A binder for this site on the Restriction system protein Mrr-like N-terminal domain-containing protein of a Crocinitomicaceae bacterium has to cover a chemically mixed surface. Tryptophans, methionines and aliphatic side chains lie among charged and polar groups, which are costly to bury without a partner. Everything said here about structures and binding comes from computational prediction, not from measurement.

Target sequence: MDSREQLQKSLVCMSLKTFIMSVPKQEDAFYPLLDVLAHGKPMWYENMRKRAKEKHFMHLDSIDLIATHSNGQPLLLNRMGWAKINLCIAGFIRTPARDVVQITEAGLAIWKRGTCGWKDLHATAEWQQKMGSEMPK

The starting design is an 88-residue minibinder: MKKLTPKEKLVEKARKYLEAVKKGEDVELEGPRGQKITADPANPKASTVDAIAKFMDIKEMLNTDGKETEADKELDALIDQLVEIAEQ

Target residues are labelled as such, and all others belong to the binder. Each design is built on the current lead, the best sequence so far, and compared with it.

The first design makes the replacement E87->L in helix 3. The starting binder cannot be placed reliably on the target, so E87 has no assignable contacts. The variant scores below the start and is dropped. Its placement is also uncertain, leaving no structural explanation.

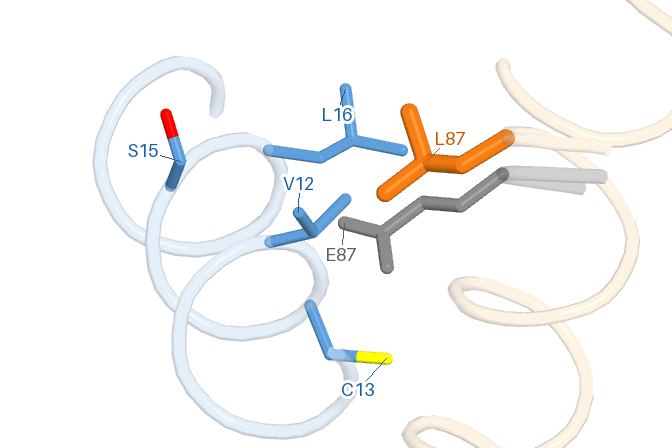
E87->L near target V12, C13, S15 and L16, with the old side chain in gray, the new one in orange and target residues in blue. These views use one predicted model apiece and draw its polar contacts as dashes; the text follows the consensus of the predictions, so the two can differ.

K7->Q alters helix 1, where the lysine likewise has no assignable partner. This design is predicted to bind far more tightly and becomes the current lead. The binder now has a defined position, although Q7 only grazes target P136. Removing a positive charge may help, but so light a contact does not explain the gain.

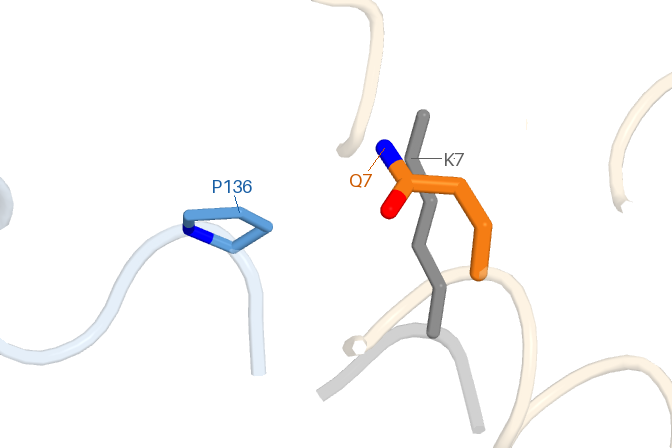
K7->Q beside target P136.

In helix 2, M56->Q replaces a methionine that rests against target K17 and I20. The design scores far below the current lead. Q56 hydrogen-bonds to target R79 and the binder shifts, gaining packing around target H69 while R33 leaves target W82. The methionine plausibly holds this version of the binder in place through nonpolar contact.

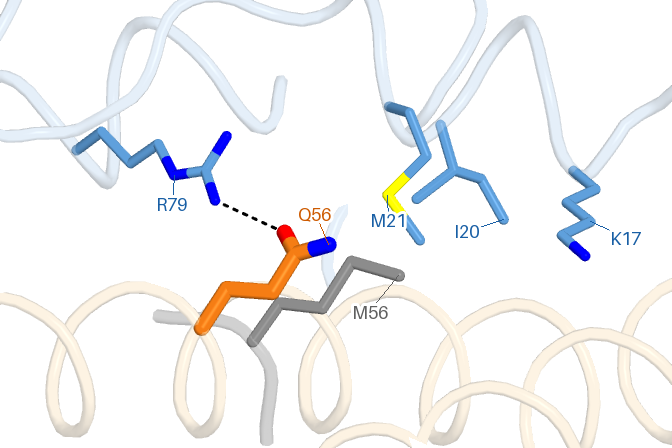
M56->Q with target K17, I20, M21 and R79.

M56->E puts an acid in place of the same contact with target K17 and I20. Predicted binding is far weaker, and the binder no longer docks reliably. This again suggests that the current lead depends on the methionine's packing.

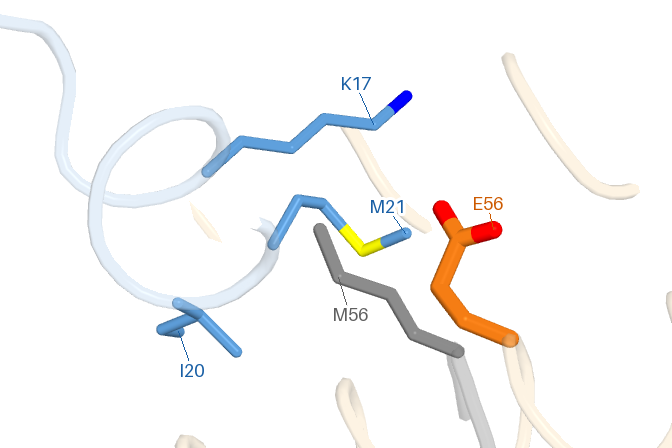
M56->E with target K17, I20 and M21.

K54->Y replaces a helix 2 lysine that brushes target T68 and S70. The result scores far below the current lead. The binder moves, Y54 only skims target K137, and R33 loses its contacts with target W82, N86 and M131. The bulky ring may fit the earlier arrangement poorly.

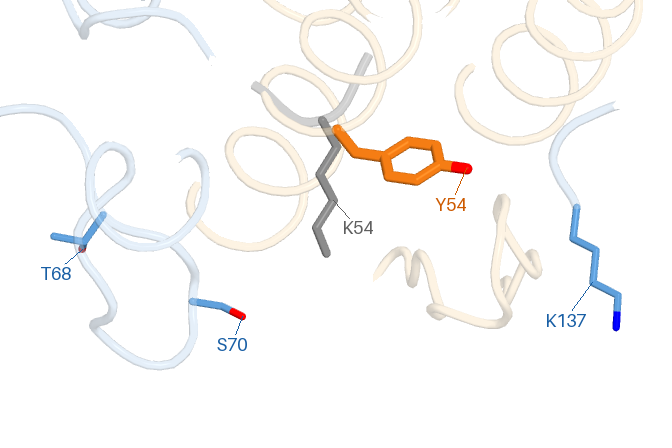
K54->Y with target T68, S70 and K137.

R33->L and A46->S are made together. Loop residue R33 lies against target W82 and M131 and hydrogen-bonds to target N86, while A46 in helix 2 has no consistent partner. The design scores about level with the current lead and is not kept. L33 retains the packing without the hydrogen bond, and S46 meets target H69. Gains and losses may cancel.

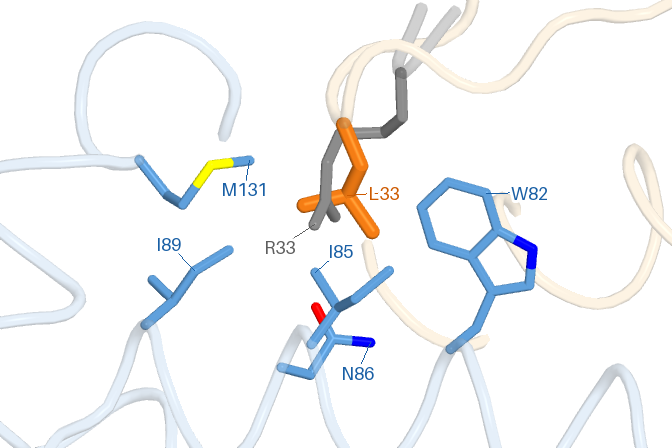
R33->L with target W82, I85, N86, I89 and M131.

Another design pairs R33->Q, at the same contact with target W82, N86 and M131, with N63->S, in a loop touching target W118. It is predicted to bind more tightly, and both replacements are carried forward. Q33 keeps the arginine's partners without its charge, S63 lightly touches target H122, and P6 and P32 gain contact with target E134. M56 also loses contact with target I20. A neutral amide may suit the largely nonpolar patch around position 33, but the effects of the two replacements cannot be separated.

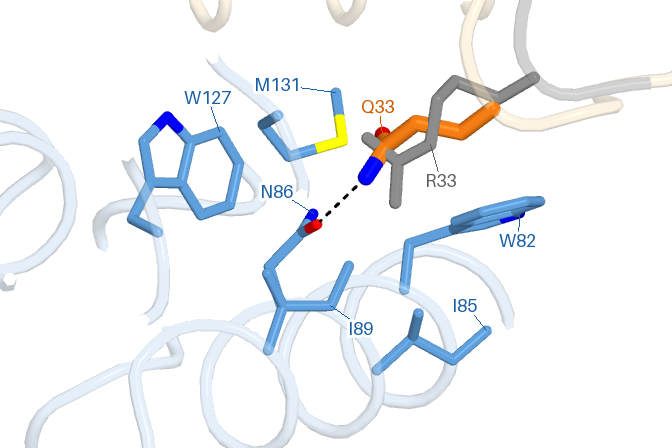
R33->Q with target residues including W82, N86 and M131.

L62->A shortens a helix 2 side chain that sits against target P136. The design scores below the current lead. A62 contacts target M135 instead, and Q7 also loses target P136, so the leucine's bulk probably helps seat this target loop.

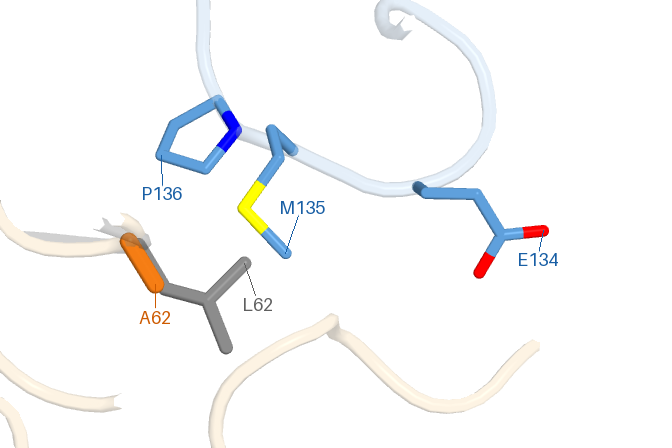
L62->A with target E134, M135 and P136.

K67->R changes a loop residue with no persistent target contact. Predicted binding is essentially unchanged, and the lysine stays. The arginine finds no lasting partner either, consistent with a conservative exchange outside the interface.

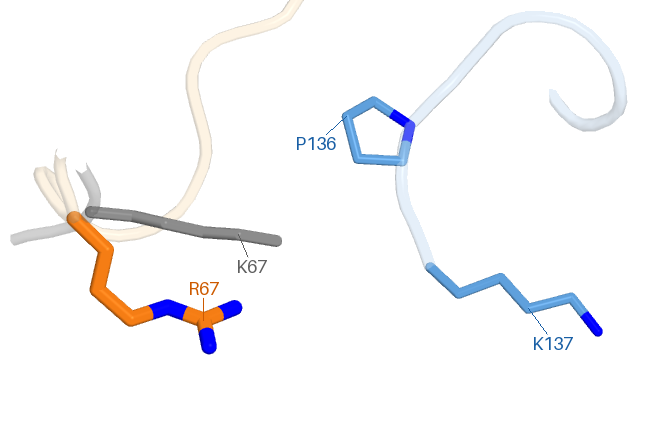
K67->R with target P136 and K137.

P32->R and Q35->M replace a loop proline touching target E134 and a strand 2 glutamine touching target W82. The pair is predicted to bind far more weakly. M35 still meets target W82, but R32 makes only glancing contact with target W82 and M131, and Q33 loses its hydrogen bond to target N86. Loss of the proline's rigidity may unsettle the loop, although neither replacement is tested alone.

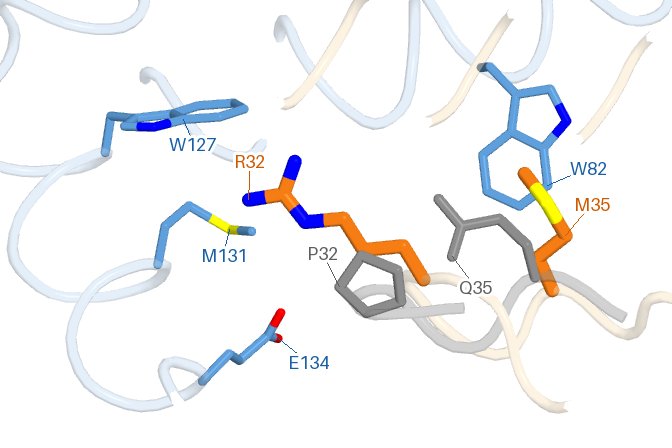
P32->R and Q35->M with target W82, W127, M131 and E134.

Q33->L removes the amide that hydrogen-bonds to target N86 from a residue lying against target W82 and M131. This design scores far below the current lead. L33 keeps the packing and adds target I89, but the hydrogen bond is gone, as are several helix 2 contacts. The bond probably matters, although leucine roughly matches the hydrogen-bonding arginine when paired with A46->S. Glutamine may be favored because it supplies the bond without a charge.

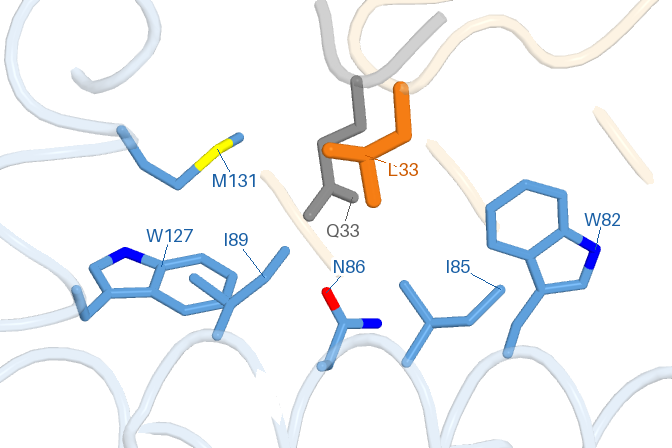
Q33->L with target residues including W82, N86, I89 and M131.

Q35->Y changes the contact with target W82, while D80->E lengthens a helix 3 acid that forms a salt bridge with target K17. Together they are predicted to bind more weakly. Both contacts persist and Y35 adds a hydrogen bond to target Q26, but Q33 loses target W82 and M56 loses target K17. Either larger side chain may be displacing a neighbor from a shared partner.

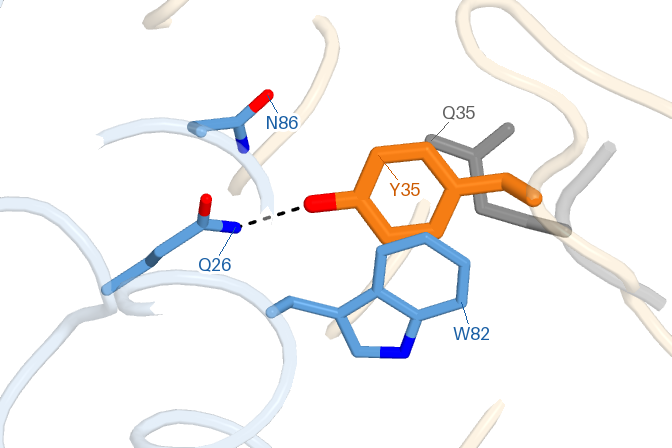
Q35->Y with target Q26, W82 and N86.

M56->Q is now made in a lead carrying Q33 and S63, where the methionine touches only target K17. The design scores above the current lead and takes its place. Q56 again hydrogen-bonds to target R79, and this time D57 gains a hydrogen bond to the backbone of target Q26 and E60 a salt bridge with target K25. The same replacement is strongly unfavorable before R33->Q and N63->S. With the methionine's contact to target I20 already gone, there is probably less packing to sacrifice for these polar interactions.

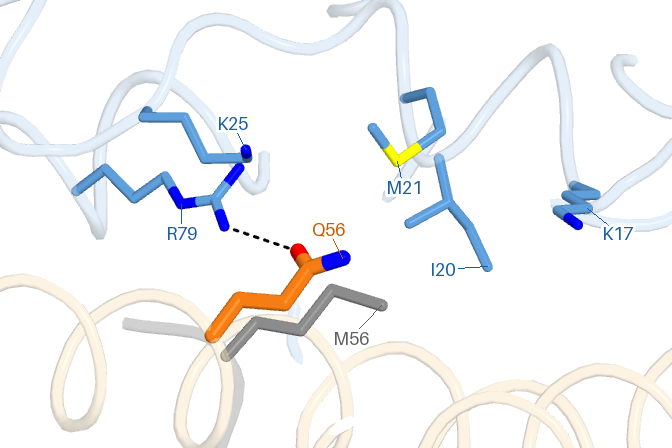
M56->Q with target K17, I20, M21, K25 and R79.

E60->Q is combined with V83->F. In helix 2, E60 pairs with target K25 but lies near the like-charged target E27, and in helix 3, V83 touches target K17. The design scores about the same as the current lead and is set aside. Q60 rests against target K25 without a salt bridge, and F83 extends its contact to target I20 and M21. The added packing brings no evident net benefit in this pairing.

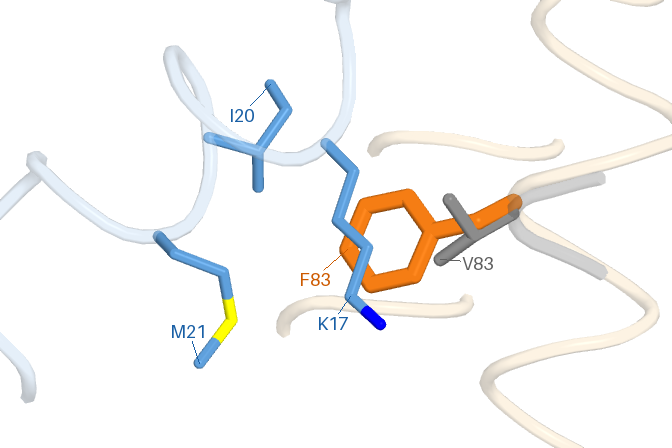
V83->F with target K17, I20 and M21.

N43->H and A46->S both face target H69, which loop residue N43 lies against and A46 just reaches. Predicted binding hardly changes, and neither is retained. Both new side chains contact target H69, suggesting that more packing on this histidine adds little.

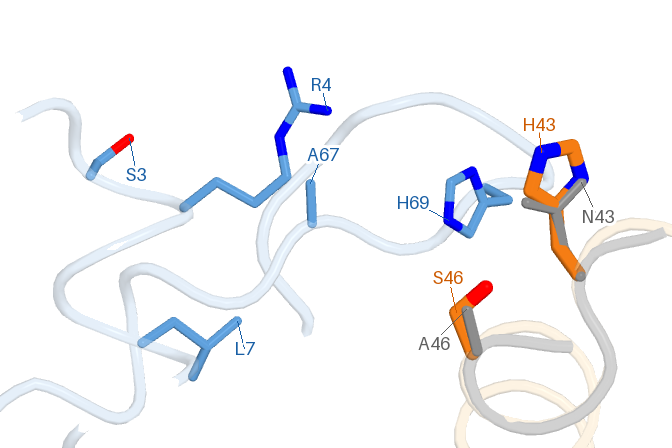
A46->S and N43->H with target S3, R4, L7, A67 and H69.

D57->E lengthens a helix 2 acid that hydrogen-bonds to the backbone of target Q26 and forms a salt bridge with target R79. The design is predicted to bind more weakly. E57 keeps these interactions and adds a hydrogen bond to the side chain of target Q26, but Q56 loses its bond to target R79 and E60 its bridge to target K25. The extra methylene appears to disturb the spacing of the polar network.

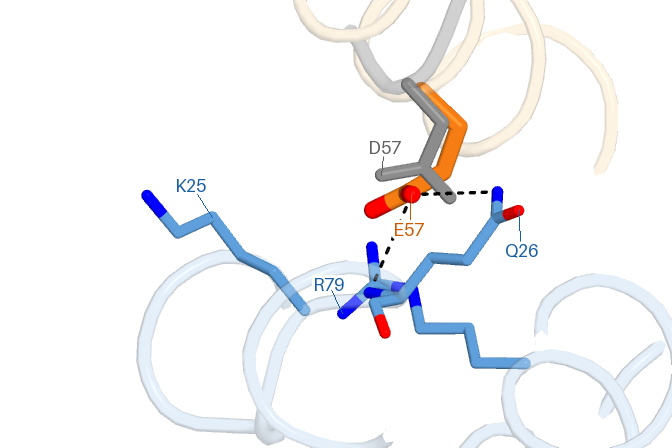
D57->E with target K25, Q26 and R79.

E60->N neutralizes the acid that pairs with target K25 near target E27. It scores on a par with the current lead, which stands. N60 hydrogen-bonds to target E27, so a new bond and relief from repulsion may offset the lost salt bridge.

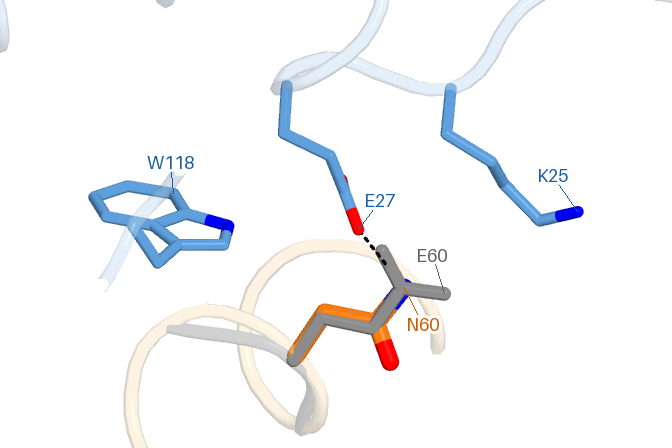
E60->N with target K25, E27 and W118.

The best design overall carries K7->Q, R33->Q, M56->Q and N63->S. It scores far above the start and has a confidently predicted interface.

Its sequence is: MKKLTPQEKLVEKARKYLEAVKKGEDVELEGPQGQKITADPANPKASTVDAIAKFQDIKEMLSTDGKETEADKELDALIDQLVEIAEQ

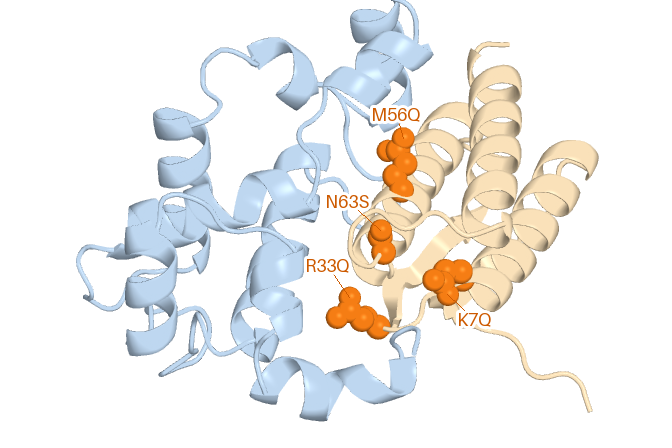
The whole final complex, with the target in pale blue, the binder in pale orange and side chains that differ from the start as orange spheres.

The predictions favor a binder whose helix 2 carries a closely spaced polar cluster between two nonpolar patches. At its center, Q56 and the short acid D57 engage target R79, and D57 also holds the backbone of target Q26. Position 60 accepts an acid or a neutral amide. On one side, V49, I52 and A53 cover target L16, I20 and L75. On the other, M61 meets target W118, W127 and M131, and L62 meets target M135 and P136. Glutamine is favored at position 56 only with Q33 and S63 present, and methionine is preferred without them.

Beyond this helix, the predictions favor glutamine over lysine at position 7, and a neutral amide at position 33 that can reach target N86, with P32 and Q35 retained beside it. D40, N43 and S47 surround target H69, D65 pairs with target K119, and V83 and E87 contact target K17. The changes to avoid are leucine for Q33, tyrosine at 54, a longer acid at 57, alanine at 62 and, in the background tested, an acid at 56. Added contact alone is a poor guide here, because a side chain that gains a partner can cost its neighbors theirs.